User: The target is an ACT domain-containing protein from a Phycisphaerae bacterium: MAEIRQHIVAEVHDEAGKLSELTDRIKFAGVNIQAMCGWSEKGRGHVMFLTDDNDKAVEAIGPVVDNVRTEEVVCVMVPNRPGALSEVAHKVGDIGIFIKAIYAGPDDETEAMIILSTDNNARAVAEIA

The starting binder is a nanobody: QVQLQESGGGLVQAGGSLRLSCAASGRIRGIQMIGWFRQAPGKEREFVATIFLDVGLTYYTDSVKGRFTISRDNAKNTVYLQMNSLKPDDTAVYYCAAQSAMAFEGFPLMDDVYWGQGTQVTVSS

Modelled complex:
Amino acid sequence: MAEIRQHIVAEVHDEAGKLSELTDRIKFAGVNIQAMCGWSEKGRGHVMFLTDDNDKAVEAIGPVVDNVRTEEVVCVMVPNRPGALSEVAHKVGDIGIFIKAIYAGPDDETEAMIILSTDNNARAVAEIA
Amino acid sequence: QVQLQESGGGLVQAGGSLRLSCAASGRIRGIQMIGWFRQAPGKEREFVATIFLDVGLTYYTDSVKGRFTISRDNAKNTVYLQMNSLKPDDTAVYYCAAQSAMAFEGFPLMDDVYWGQGTQVTVSS
Repeated sequence: MAEIRQHIVAEVHDEAGKLSELTDRIKFAGVNIQAMCGWSEKGRGHVMFLTDDNDKAVEAIGPVVDNVRTEEVVCVMVPNRPGALSEVAHKVGDIGIFIKAIYAGPDDETEAMIILSTDNNARAVAEIA
Repeated sequence: QVQLQESGGGLVQAGGSLRLSCAASGRIRGIQMIGWFRQAPGKEREFVATIFLDVGLTYYTDSVKGRFTISRDNAKNTVYLQMNSLKPDDTAVYYCAAQSAMAFEGFPLMDDVYWGQGTQVTVSS
């Protein structure tokens, strides 16, 4: 139900077309993006990727990003129904764990993937499980 | 616009070799990657091999490693896929694809992947 994985965190010069450039490079390296999230802050772009081969993805995008690294995250498969995300957030938040980032991966008719970066991922996994 | 012209497909016996070519023309300044994808009957198009022209890196799907080699002609905008030790499972339409980083004044790059028309490779057993 919940597990620790790694995702990619990249920082880029915030310009038009950069996200497409990153996703194209990952595709042309033969790597699938399972989830992603991006935002812009103070003229810089930030992107997080969950992929099926982070090493290849990092190598492929490295030449065109300002910074790239991998970080641990918690991946949770939840029922695809109203309130499922709120339940996870309450479990983690009620014991004082700080959620640094949260984003959604692909879903199907029965399940959805939720990705959490927290200040204590091991404890978060134990609480959700 | 970038135009891609594949050549080199055909019928070959298992264990044989073919060399595919992908010639890029048109507005070719800024092409970052040229790769090969293939689609067998009843299956989805899948990644085969790519060369990243800006950094010289190459990538291959696992099933072709050691048998296929992607390369470029230093003097031309042409990329080759040398396919050795061909197997019946390699039978597919092979597509050349290129990604170009083109930006028009003030407009973001949209989907800028260009595809060739494909070339049939048939490996008989």

How does it sit on the target?

Expert: It surrounds the target's Phe28 with Met33, Phe37, Phe47, Thr50, Phe52, Ala97, Gln99 and Val113, numbered sequentially rather than by an antibody scheme. In CDR2, its Asp54 forms a salt bridge with target Arg25, and its Tyr59 hydrogen-bonds to target Glu59. All structures and binding changes here are computed predictions, not measurements.

User: Briefly, what do T50I and F52T do to binding?

Expert: They severely impair predicted binding. Binder Thr50 hydrogen-bonds to the backbone of target Phe28, while binder Phe52 lies against target Arg25, Phe28, Ala29 and Ala60. The variant has no reliable pose, perhaps because isoleucine lacks the hydroxyl and threonine cannot fill the ring's space.

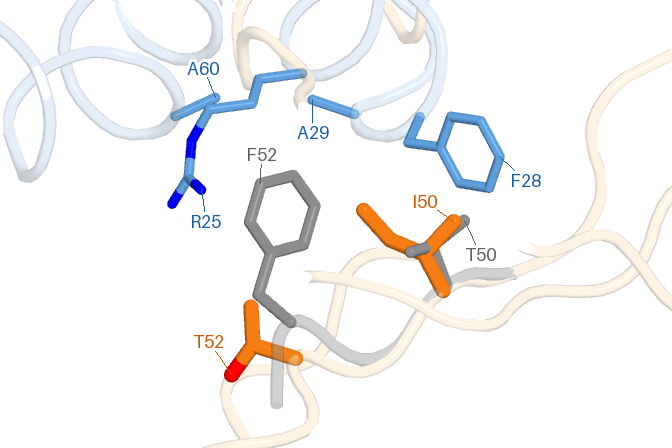
T50I and F52T overlaid on the earlier pose near target Arg25, Phe28 and Ala29, with old side chains gray, new ones orange and target residues blue. These views use one predicted model apiece and draw its polar contacts as dashes; some don't hold up in repeat predictions, and the text doesn't count them.

User: Which binds more tightly, a variant with F52Q and L57N or the incumbent, the best design so far?

Expert: The incumbent, by a wide predicted margin. The binder trades Phe52's ring and Leu57, which rests on target Glu59, for polar amides. Losing that hydrophobic surface may be why no convincing complex emerges.

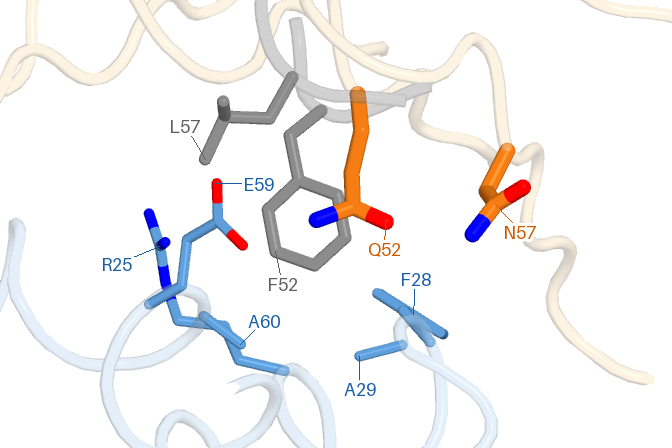
F52Q and L57N beside target Arg25, Phe28 and Glu59.

User: T50M with Q99I: good idea or bad idea?

Expert: Bad idea; modelled binding drops sharply, and the pose is uncertain. The binder gives up Thr50's hydroxyl and puts a branched side chain where its Gln99 meets target Asp24 and Phe28. Either mutation could be responsible.

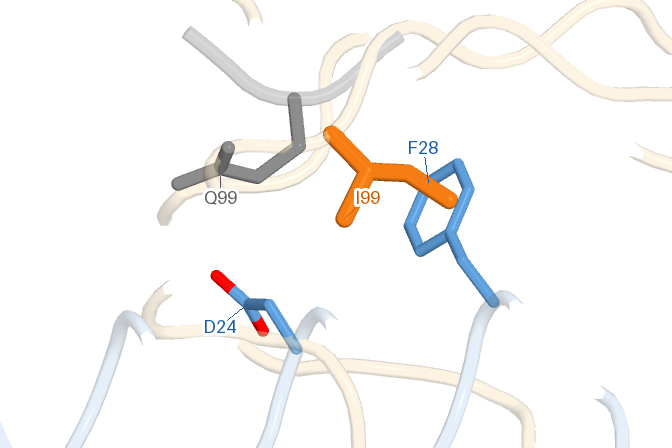
Q99I overlaid near target Asp24 and Phe28.

User: What would you expect from Q32R with A97L?

Expert: Expect much weaker binding. Binder Gln32 only grazes target Glu21 and Arg25, whereas binder Ala97 sits against target Phe28. Leucine may crowd that ring, but there is no trustworthy pose to confirm it.

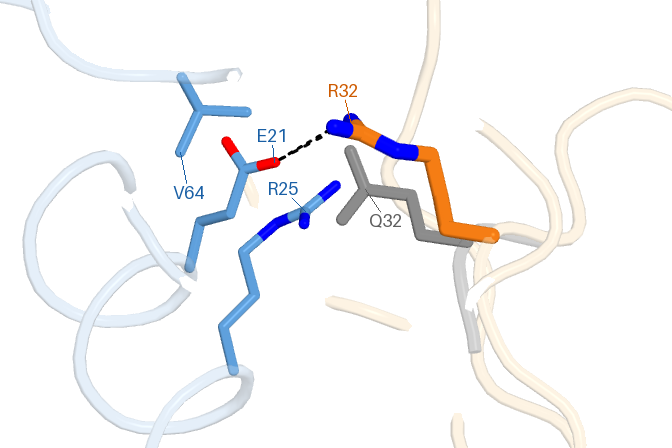
Q32R near target Glu21, Arg25 and Val64.

User: Good or bad for binding: A98F with Q99K?

Expert: Neither, as predicted, so the starting design stays. Binder Lys99 keeps glutamine's contacts and adds a salt bridge to target Asp24, while binder Phe98 finds no steady partner. Elsewhere, binder Trp115 reaches target Lys27, and binder Tyr59 loses its packing against target Glu59. Gains and losses may cancel.

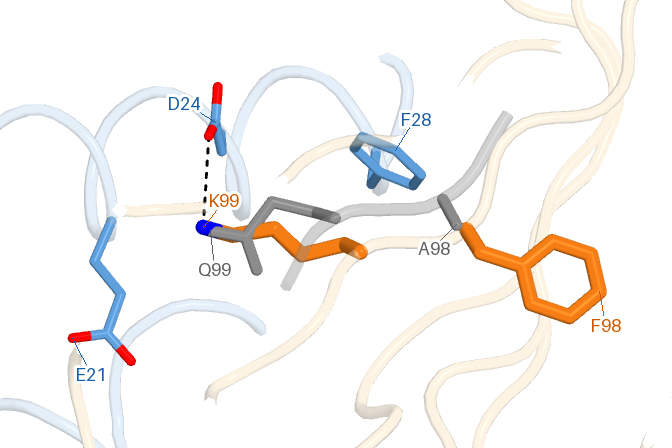
A98F and Q99K near target Glu21, Asp24 and Phe28.

User: Do M33H and T50M improve affinity?

Expert: No, predicted affinity falls steeply, with no dependable pose. Binder Met33, which spans target Asp24, Arg25 and Phe28, becomes a more polar ring, and the binder again loses Thr50's hydroxyl. Every step replacing that threonine fares badly, though none changes it alone.

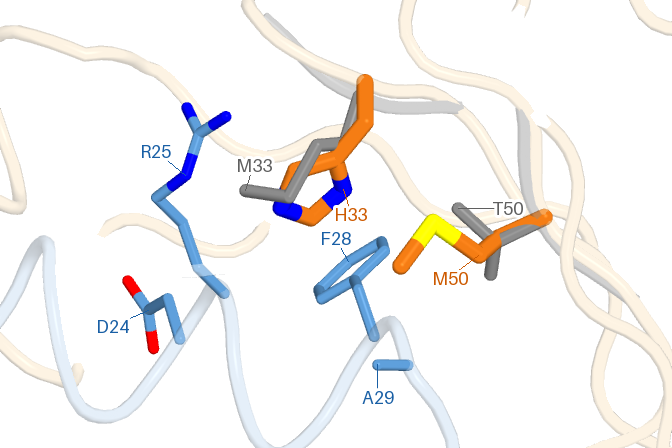
M33H and T50M overlaid near target Asp24, Arg25 and Phe28.

User: Briefly: P108W plus D112Y, and binding?

Expert: Greatly impaired, in the prediction. Binder Pro108 touches target Ala16, and binder Asp112 lies near the like-charged target Asp24. Tyrosine would remove that repulsion, but two bulky rings and a lost proline may distort CDR3. The variant cannot be placed reliably.

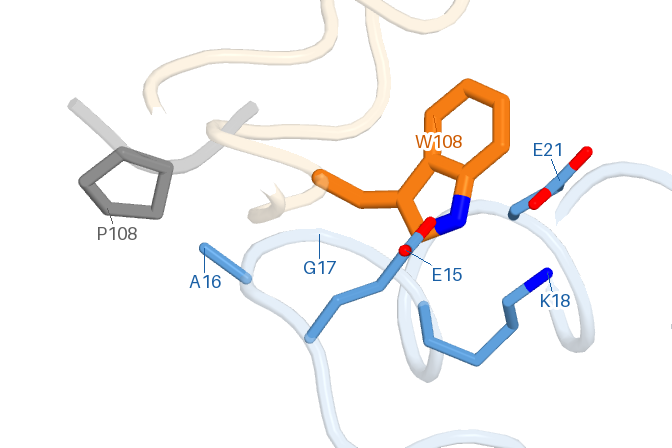
P108W overlaid near target Glu15, Ala16 and Gly17.

User: Compare A101R plus D111S with the incumbent: which binds more tightly?

Expert: The variant is predicted to, and it becomes the incumbent. Neither original residue has a steady target contact. Now binder Arg101 forms a salt bridge with target Glu21, while binder Ser111 touches that glutamate and hydrogen-bonds to target Asp24. Adding a positive charge and removing a negative one plausibly suits this acidic stretch of helix.

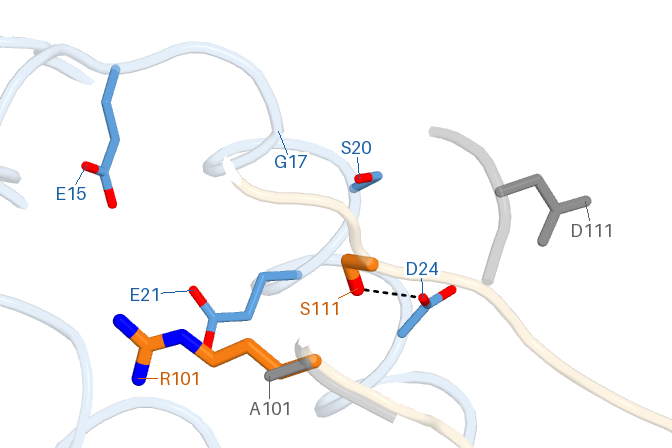
A101R and D111S near target Glu21 and Asp24, with the old binder overlaid on the new pose.

User: A97L with R101Y: good idea or bad?

Expert: Bad idea; predicted binding drops a long way. Binder Tyr101 contacts target Glu21 and hydrogen-bonds to target Asp24, but the salt bridge disappears, as does binder Ser111's hydrogen bond. Binder Leu97 still meets target Phe28, yet the binder's Val113 and Phe37 lose touch with target Phe28 and Lys27 respectively, which suggests crowding.

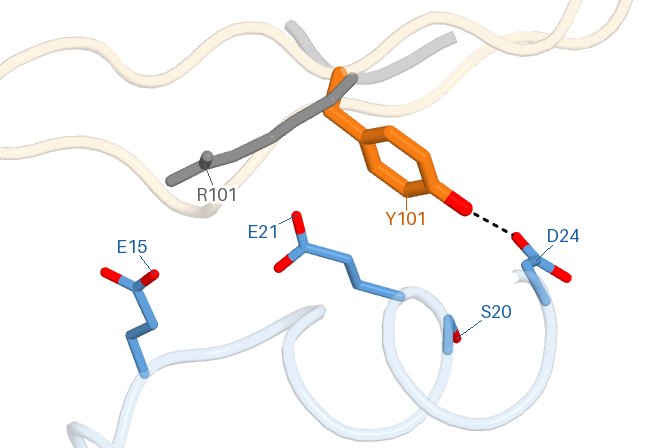
R101Y near target Glu21 and Asp24.

User: What should I expect if A98Y and L109T are applied?

Expert: Expect weaker binding. Binder Leu109 lies against target Glu15 and Gly17, and threonine exchanges that packing for a hydrogen bond to the glutamate. Binder Tyr98 has no steady contact where alanine brushes target Phe28. The lost packing may matter, even though binder Met33 gains contact with target Asp24.

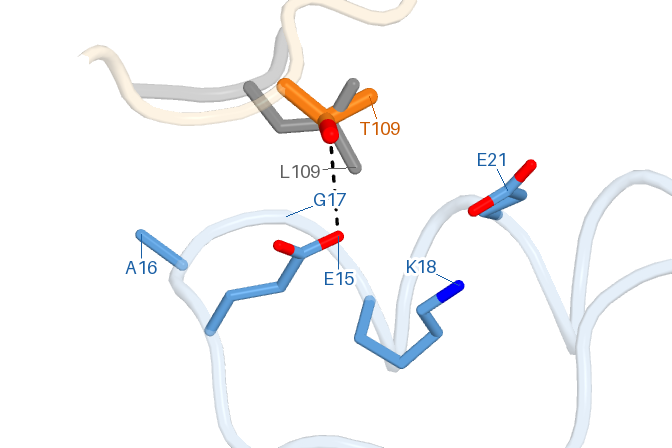
L109T near target Glu15, Gly17 and Lys18.

User: Are M33R and Y59W good or bad for binding?

Expert: Very bad, by prediction, and the pose is unresolved. Arginine at binder position 33 would bring positive charge beside target Arg25, and tryptophan lacks the hydroxyl that binder Tyr59 offers target Glu59. Both are plausible costs.

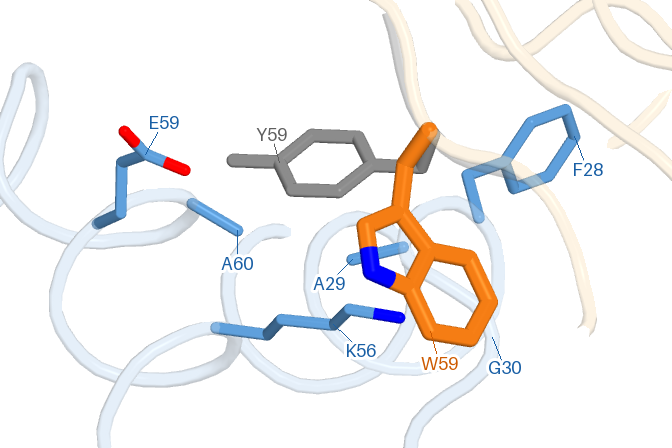
Y59W overlaid near target Ala29, Lys56 and Glu59.

User: Tell me whether M33I with L57K improves affinity.

Expert: Yes, predicted affinity improves, and both mutations join the incumbent. Binder Ile33 preserves methionine's contacts with target Arg25 and Phe28. Binder Lys57 rests on target Glu59 as leucine does, but adds a salt bridge, a likely contributor. Elsewhere, packing extends to target Pro63 and Val64, although binder Ser111 loses its hydrogen bond.

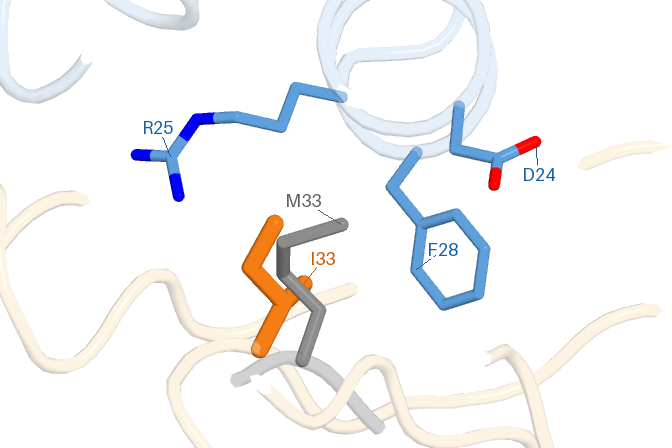
M33I near target Asp24, Arg25 and Phe28.

User: In short, how do F52Y and Y59H affect binding?

Expert: They badly impair modelled binding. Binder Tyr52 gains hydrogen bonds to the backbone of target Arg25 and Ala29 but stops packing against the latter. Binder His59 still touches target Ala29 and Lys56, yet loses the hydrogen bond to target Glu59. The new bonds apparently cannot compensate.

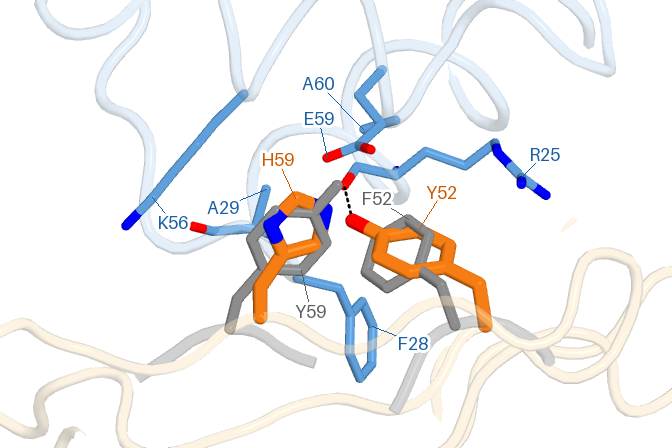
F52Y and Y59H near target Arg25, Ala29 and Glu59.

User: Which holds the target more tightly, V55T plus Y59R or the incumbent?

Expert: The incumbent, by far, in the prediction. Binder Thr55 only skims target Pro63, where valine packs. Binder Arg59 forms a salt bridge with target Glu59 but gives up tyrosine's contacts with target Ala29 and Lys56. Charge pairing seems a poor substitute for packing here.

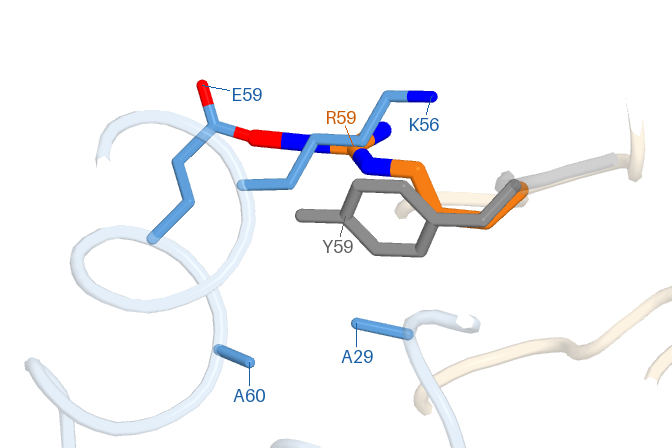
Y59R near target Ala29, Lys56 and Glu59.

User: V55I with Q99L: good idea or bad idea?

Expert: Good idea; predicted affinity rises, and both are kept. Binder Ile55 maintains the contact with target Pro63. Binder Leu99 settles against target Asp24, Arg25 and Phe28, where the incumbent's glutamine makes only glancing contacts. Fuller hydrophobic packing may explain the gain, though neither mutation is isolated.

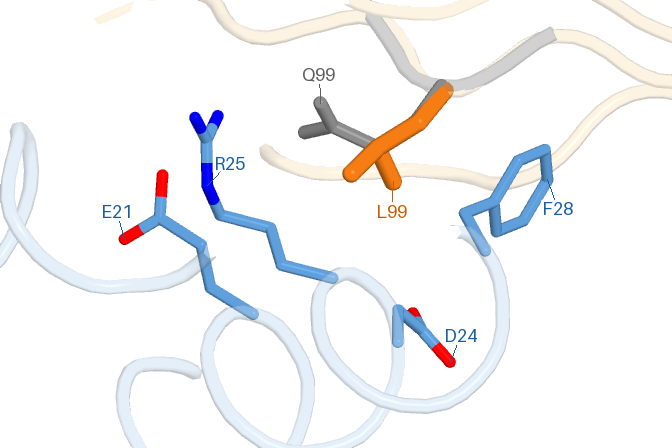
Q99L near target Asp24, Arg25 and Phe28.

User: Which design is best overall, and what does this target want?

Expert: The best carries M33I, V55I, L57K, Q99L, A101R and D111S: QVQLQESGGGLVQAGGSLRLSCAASGRIRGIQIIGWFRQAPGKEREFVATIFLDIGKTYYTDSVKGRFTISRDNAKNTVYLQMNSLKPDDTAVYYCAALSRMAFEGFPLMSDVYWGQGTQVTVSS

It is predicted to bind far better than the start, with a confidently modelled interface.

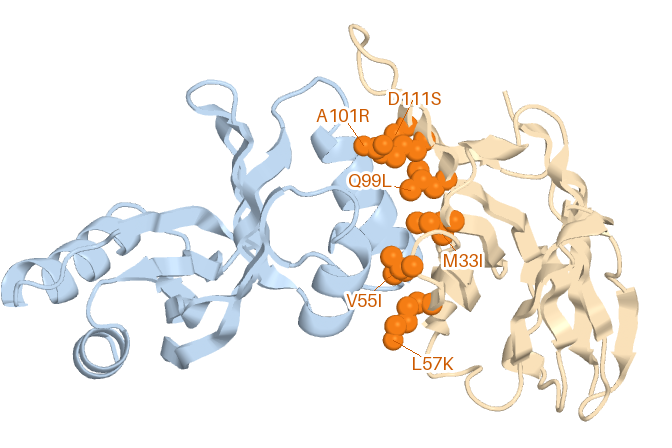
The final complex, with the target pale blue, the binder pale orange and the mutated side chains as orange spheres.

The predictions favor a largely hydrophobic enclosure for target Phe28, built from the binder's Ile33, Phe37, Phe47, Phe52, Leu99 and Val113, with small Ala97 and hydrogen-bonding Thr50. Around it, they favor complementary charges: binder Asp54, Lys57 and Arg101 facing target Arg25, Glu59 and Glu21 respectively. The binder also does well with aliphatic side chains at 55 and 109, a small neutral one at 111, and Tyr59, which both packs and hydrogen-bonds.

Because the mutations come in pairs, individual blame is uncertain. Still, the predictions argue against giving the binder polar replacements at 33 or 52, extra bulk at 97, large rings at both 108 and 112, or substitutes for Thr50 and Tyr59. An added hydrogen bond or salt bridge looks most useful when the existing packing survives.